# Side-chain changes in a minibinder against a DUF3303 domain-containing protein

Target, a bacterial DUF3303 domain-containing protein: MTMRYMVIEKFKNGAGPVYERFNTHGRMMPLGLEYIDSWLTEDKTVCYQLMEAKDPDLFKAWTDKWADLVDFEIIPLATERKP

Starting design, a 94-residue minibinder: SRAERIRRLLEENRRLYEQLSKEERIEFHSAVEAILYRFKKRISKEGRESIRAVLRAYADGEPPPEELPGLTEEQAIEILEQMKEELRELIAAQ

The site centred on a target loop containing Met28, Pro30 and Leu31, flanked by helical residues Phe22 to His25, Leu58 and Lys65. The binder lay against it mainly through its second helix. All structures were computed, and the effect of each change was judged from the predicted interface rather than measured. Each trial modified the best design so far, called the baseline.

## The third helix and the face against the target loop

Trial 1 made Arg52→Lys in the binder's third helix, where arginine had no stable contact with the target. The predicted affinity exceeded that of the baseline, and the change was kept. Lysine made no stable contact either, so the contacts did not explain the gain.

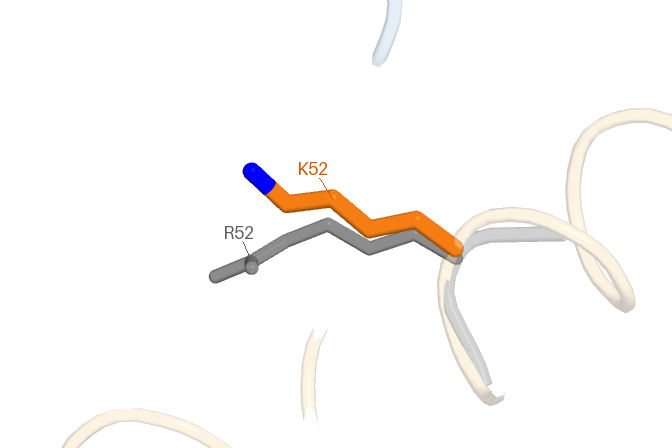
Arg52→Lys is shown with the old side chain in gray and the new in orange; target residues, blue in the close-ups, are here too distant to be drawn. Only one of the repeated predictions is pictured each time, with dashes for its possible hydrogen bonds; the description keeps to bonds found in a majority of the models.

Trial 2 tested Ser30→Phe in the second helix, where serine hydrogen-bonded to the backbone of target Met28 and packed against target Met28 and Lys65. The result was a large loss in predicted binding. The variant could not be placed reliably on the target, probably because the ring needed more room and could not supply the hydrogen bond.

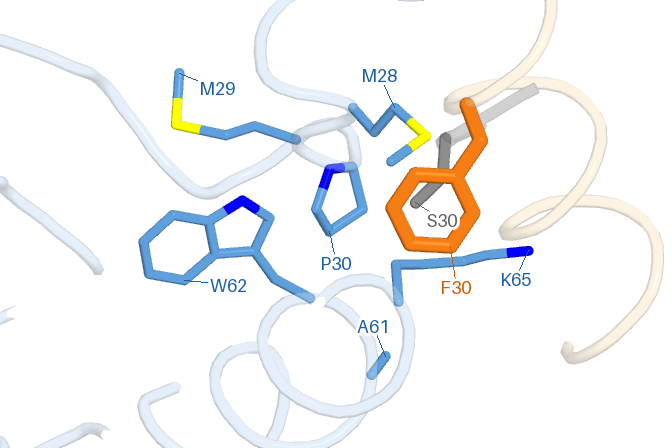
Ser30→Phe is shown with target Met28, Met29, Pro30, Ala61, Trp62 and Lys65.

Trial 3 introduced Glu33→Lys about one helical turn further along, where glutamate rested against target Met28. The change was predicted to leave the binder holding the target far less tightly. No dependable binding geometry emerged. A long, positively charged side chain may have been ill-suited to a loop that included target Arg27.

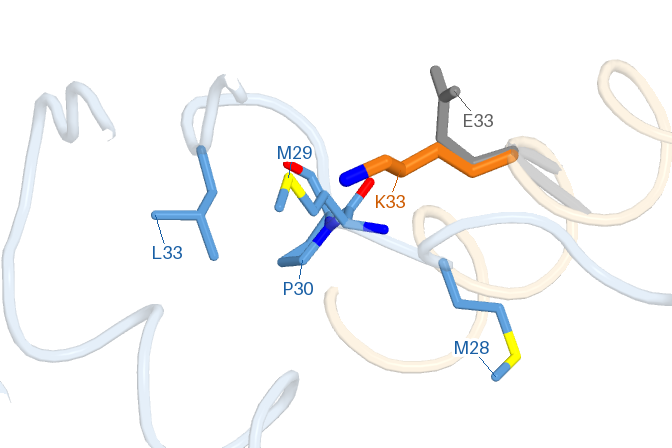
Glu33→Lys is overlaid on the earlier design's pose, with target Met28, Met29, Pro30 and Leu33.

Trial 4 combined Ile26→Val/Tyr37→Arg. Binder Ile26 had packed against target Pro30 and Leu58, and binder Tyr37 had lain along target Phe22 to Gly26. The modelled complex bound far less tightly than the baseline, and its arrangement was uncertain. Valine offered less nonpolar surface and arginine lacked the aromatic ring, so either change, or both, could have been responsible.

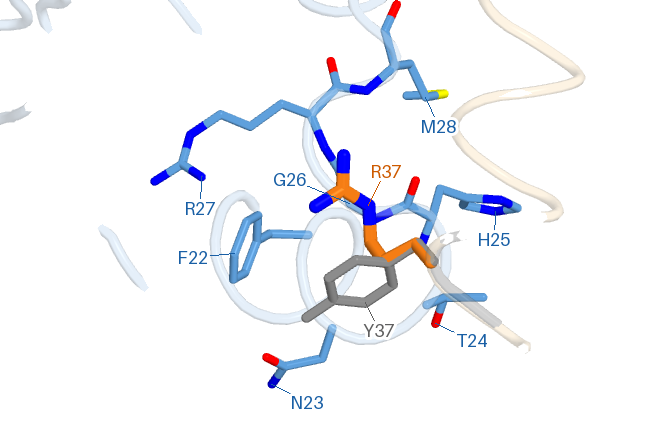
Tyr37→Arg is overlaid on the earlier design's pose, with target Phe22 to Met28.

Trial 5 made Ser30→Tyr, replacing the serine bonded to the backbone of target Met28. Relative to the baseline, the predicted interaction was much weaker, with no well-defined bound position. Tyrosine retained a hydroxyl, but at the end of a bulky ring it was presumably too far out to stand in for that of serine.

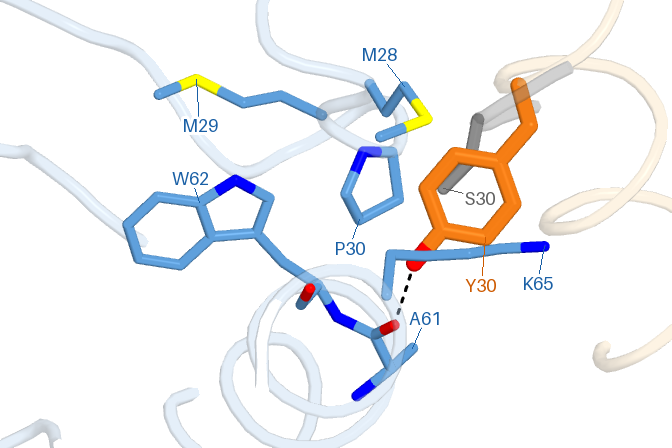
Ser30→Tyr is shown with target Met28 to Pro30, Ala61, Trp62 and Lys65.

Trial 6 tested Glu33→Val at the binder glutamate that touched target Met28. The computed affinity trailed that of the baseline by a wide margin, and the binder's placement was unreliable. Although a nonpolar group might seem suited to methionine, valine branches at its β-carbon, which may have crowded the loop or destabilised the binder's helix.

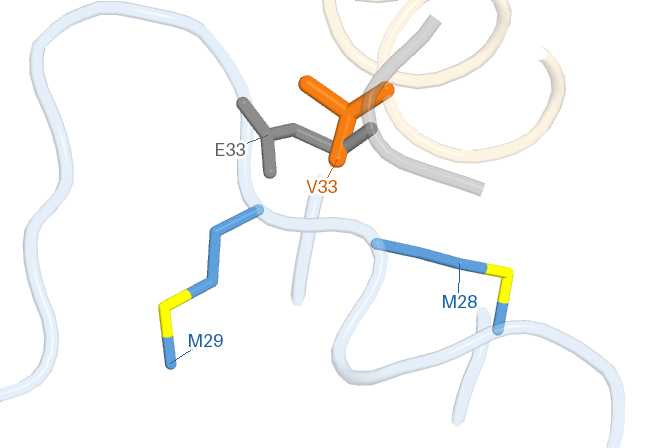
Glu33→Val is shown beside target Met28 and Met29.

Trial 7 paired Ser30→Phe/Ala59→Trp. The serine had contacted target Met28 and Lys65, while the alanine, in the third helix, had only grazed target Leu31. Predicted binding showed a large loss, and no trustworthy complex was obtained. Phenylalanine alone had done the same in trial 2, so the effect of tryptophan remained unknown.

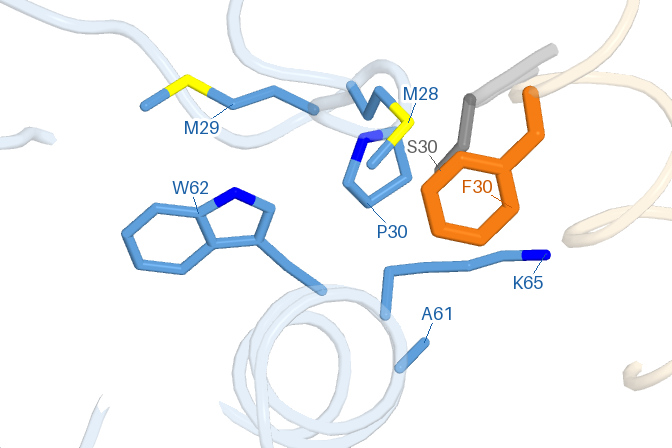
Ser30→Phe is shown among target Met28 to Pro30, Ala61, Trp62 and Lys65.

Trial 8 made Glu33→His, again replacing the glutamate against target Met28. The binder was expected to bind more tightly, and this variant became the baseline. Histidine packed against target Arg27, Met28 and Met29 and hydrogen-bonded to the backbone of target Met28. Its flat, largely uncharged ring plausibly fitted the loop while giving an exposed backbone group a polar partner.

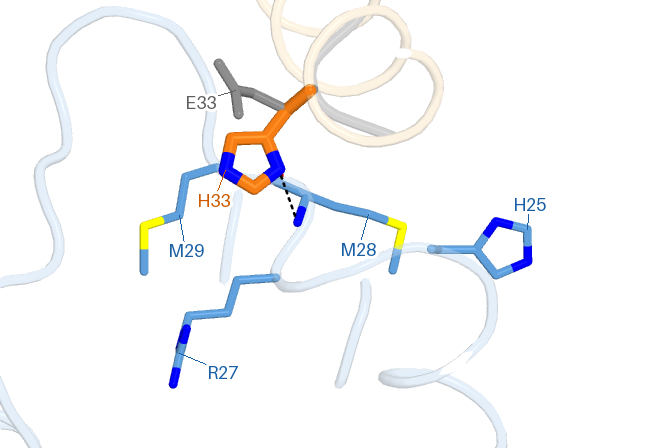
Glu33→His is shown with target His25, Arg27, Met28 and Met29.

Trial 9 followed with His33→Ser, exchanging the ring that contacted target Arg27 to Met29. The predicted complex was tighter than the histidine baseline, and serine was carried forward. It touched only target Met28 and lacked the backbone hydrogen bond, so added contacts could not account for the gain. A small polar residue may have let the helix settle against the loop with less strain.

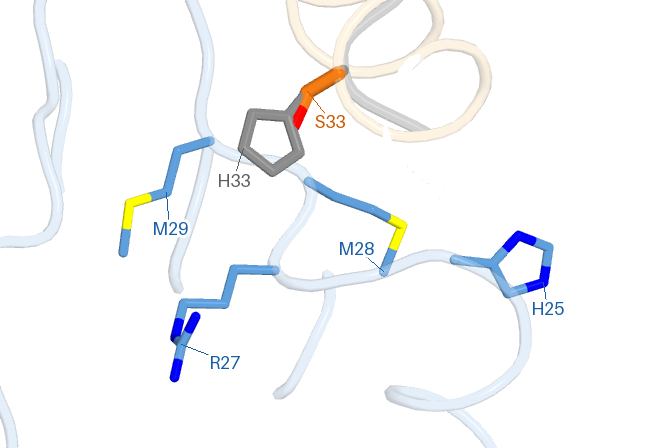
His33→Ser is shown with target His25 and Arg27 to Met29.

## The flanks of the second helix

Trial 10 combined Glu27→Asp/Ser33→Glu. Binder Glu27 had formed a salt bridge with target Lys65, and the serine had rested on target Met28. The pair made the computed interaction much weaker and left the binding geometry unresolved. The return of glutamate at position 33 was a likely contributor, since histidine and serine had both outranked it, but the two changes were not separated.

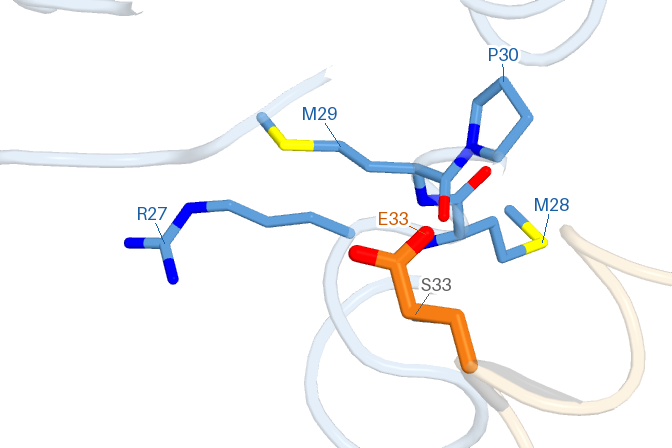
Ser33→Glu is overlaid on the earlier design's pose, with target Arg27 to Pro30.

Trial 11 tested Ala34→Ile, where alanine sat against target His25. The predicted affinity roughly equalled that of the baseline, and alanine was retained. Isoleucine reached both His25 and Met28 of the target, and binder Tyr37 gained a hydrogen bond to the backbone of target Phe22, but binder Ser30 lost its contact with target Lys65. Gains on one side of the site may have been offset on the other.

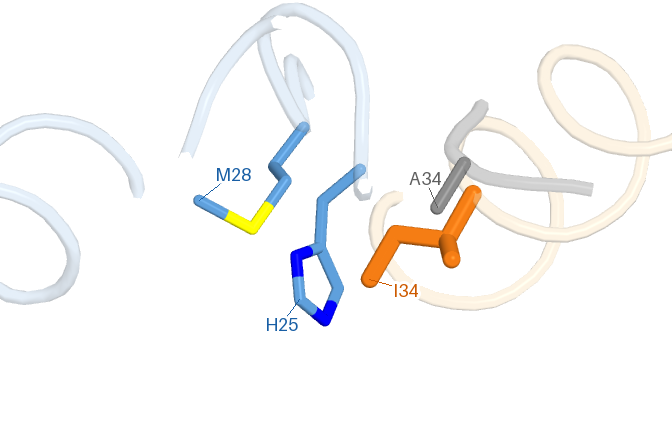
Ala34→Ile is shown with target His25 and Met28.

Trial 12 made Glu27→Asp/Lys40→Arg. The glutamate had paired with target Lys65, whereas binder Lys40 had no persistent partner on the target. The result was a gain in predicted binding, and both changes entered the baseline. Aspartate preserved the salt bridge, and arginine lightly brushed target Asn23. A shorter, less flexible acid or the broader reach of arginine might have helped, but neither was tested alone.

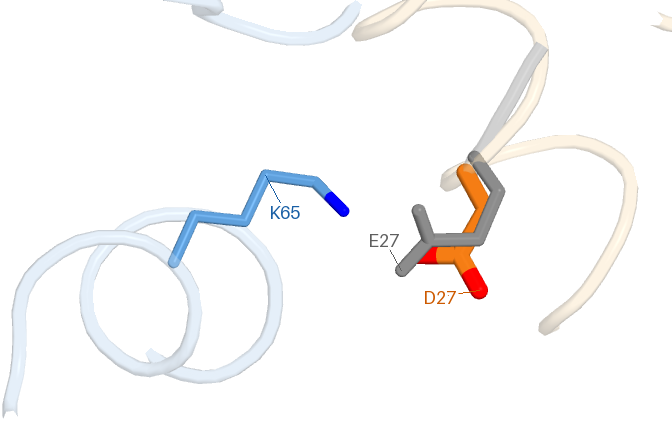
Glu27→Asp is shown with target Lys65.

## The centre of the interface and the surrounding scaffold

Trial 13 introduced Ser30→Leu at the serine that bonded to target Met28 and touched target Lys65. The change was predicted to leave the binder far less tightly bound. Leucine packed against target Met29, Pro30 and Lys65, but the hydrogen bond was gone, and binder Ile26 lost contact with target Pro30 and Leu58. Elsewhere, binder Ser33 gained a hydrogen bond to the backbone of target Met29, binder Lys52 a salt bridge to target Glu34, and binder Leu55 a contact with target Leu31. The larger side chain apparently shifted the binder into a position whose new contacts did not repay those lost.

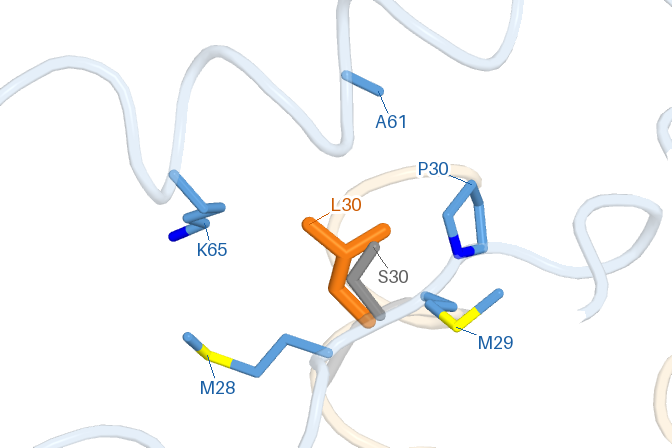
Ser30→Leu is shown with target Met28 to Pro30, Ala61 and Lys65.

Trial 14 made Ser33→Ile at the other binder serine lying against target Met28. The modelled complex bound much less tightly than the baseline. Despite its size, isoleucine made only glancing contact with target Met28 and Met29. Together with the valine result, this suggested that nonpolar, β-branched side chains suited the position poorly; bulk alone was an unlikely cause, because histidine had been accommodated.

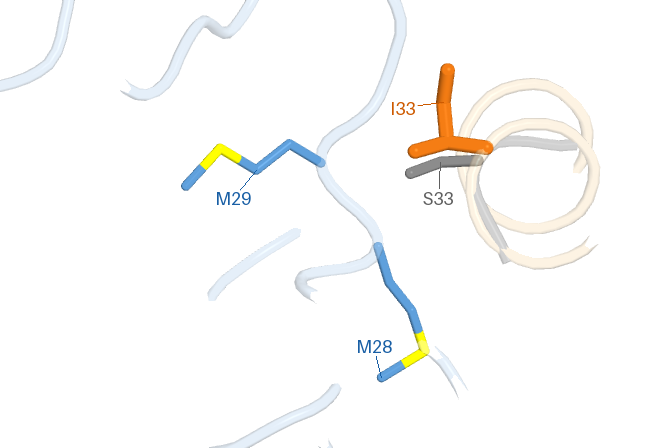
Ser33→Ile is shown beside target Met28 and Met29.

Trial 15 tested Ser44→Thr in a binder loop, where serine had no lasting contact with the target. The predicted interaction was neither appreciably stronger nor weaker, and the baseline stood. Threonine also stayed clear of the target, which probably explained why its extra methyl group mattered little.

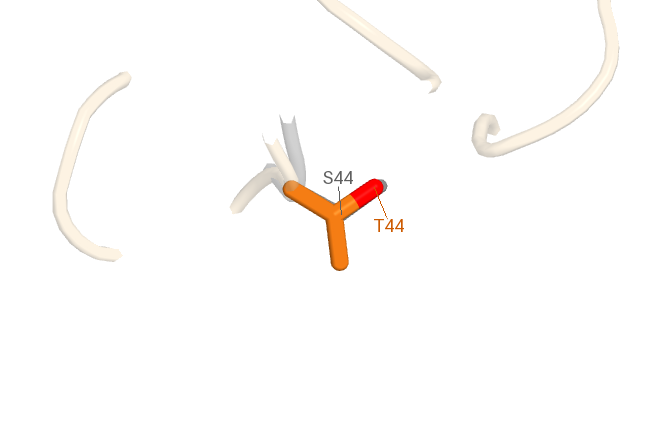
Ser44→Thr is shown with no target residue near enough to be drawn.

Trial 16 combined Ser30→Thr/Tyr37→Arg. The serine had supplied the hydrogen bond to target Met28, and the tyrosine had covered target Phe22 to Gly26. The computed affinity fell far below that of the baseline, and the variant had no reliable bound arrangement. The pair may have disturbed both the close approach to the loop and the aromatic packing beside it, but this trial could not apportion the loss.

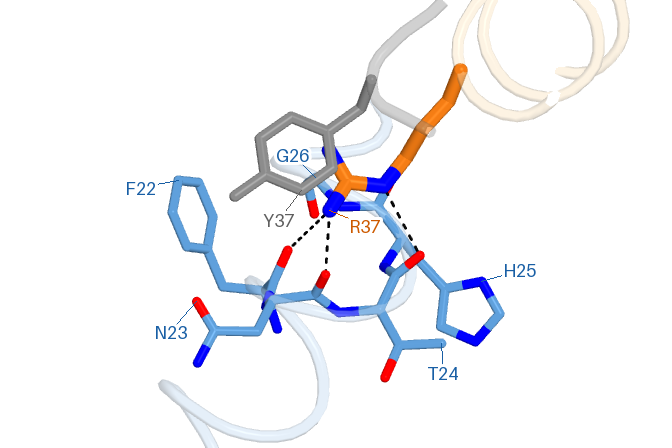
Tyr37→Arg is shown with target Phe22, Asn23, Thr24, His25 and Gly26.

Trial 17 paired Leu10→Ile/Ser44→Thr, in the binder's first helix and a loop, at residues that did not consistently touch the target. Predicted binding was about level with the baseline, and neither change was kept. Neither new side chain engaged the target, consistent with conservative changes outside the interface.

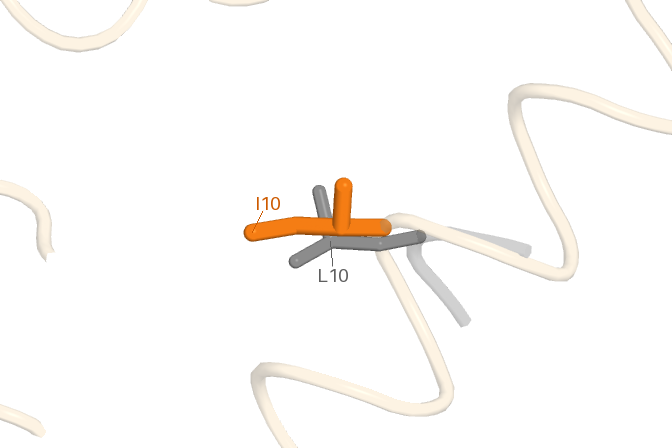
Leu10→Ile is shown with no target residue within drawing range.

Trial 18 examined Leu10→Ile alone, at the same non-contacting leucine. The binder was expected to bind about as tightly as before, so leucine stayed. Isoleucine again made no stable target contact. Taken with trial 15, this suggested that the parity in trial 17 had not concealed two opposing effects.

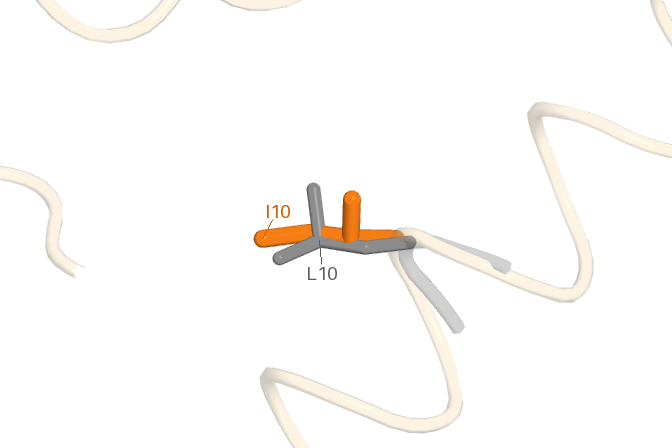
Leu10→Ile is shown on its own, the target being too distant to draw.

Trial 19 made Ser30→Thr alone, adding a methyl group to the serine that contacted target Met28 and Lys65. The predicted complex was far less tightly bound than the baseline. Threonine packed against target Met28 and Pro30 but did not make the backbone hydrogen bond, and binder Asp27 lost its salt bridge with target Lys65. The methyl group probably kept the hydroxyl from adopting the position it had in serine. This change was thus sufficient for a large loss without the arginine of trial 16.

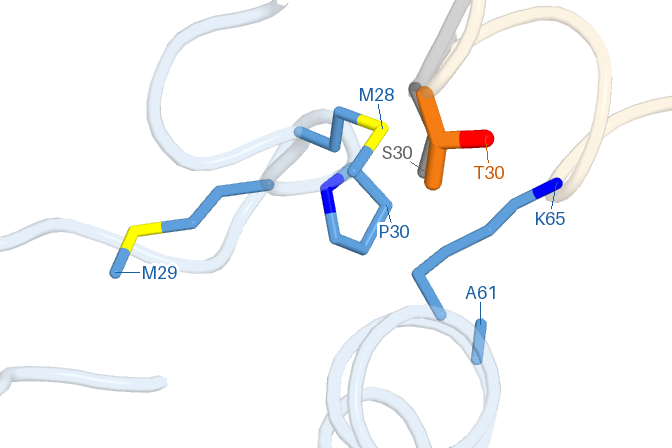
Ser30→Thr is shown with target Met28 to Pro30, Ala61 and Lys65.

## The interface as a whole

The highest-ranked design was the variant from trial 12: SRAERIRRLLEENRRLYEQLSKEERIDFHSAVSAILYRFRKRISKEGRESIKAVLRAYADGEPPPEELPGLTEEQAIEILEQMKEELRELIAAQ

It carried Glu27→Asp/Glu33→Ser/Lys40→Arg/Arg52→Lys relative to the start. Its predicted binding ranked far above that of the starting design, and its interface was modelled with confidence.

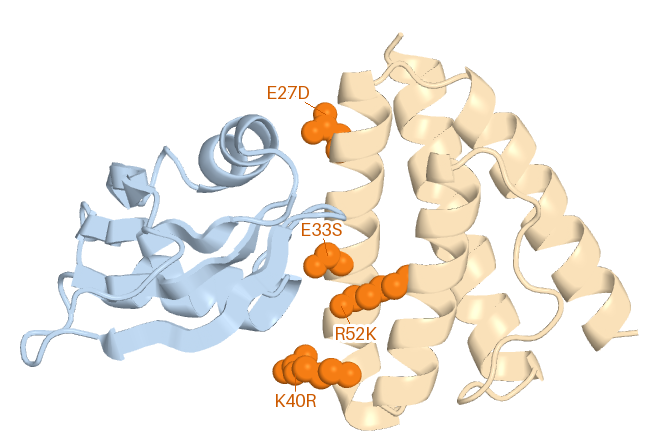
The final complex is shown with the target in pale blue, the binder in pale orange and the side chains that differ from the start as orange spheres.

The predictions favoured a helix lying close against the target loop, with serine at binder positions 30 and 33. Position 30 accepted none of the replacements tried: phenylalanine, tyrosine, leucine and even threonine caused large predicted losses, apparently because only serine both fitted and hydrogen-bonded to the backbone of target Met28. At position 33, serine ranked above histidine and histidine above glutamate, pointing to a preference for uncharged polar side chains.

Around this centre, the favoured design placed nonpolar Ile26 on target Pro30 and Leu58, an acid at position 27 opposite target Lys65, and aromatic Tyr37 along target Phe22 to Gly26. Binder His29 contacted target Pro30 and Leu31, and binder Arg56 contacted target Leu31, although neither was varied. Positions 26, 27, 37 and 40 were changed only in pairs, so their individual requirements remained less certain. Position 34 accepted alanine or isoleucine beside target His25, and the preference for lysine at position 52 was unexplained.

Above all, the predictions favoured avoiding side chains larger than serine at binder position 30, and lysine, valine or isoleucine at position 33.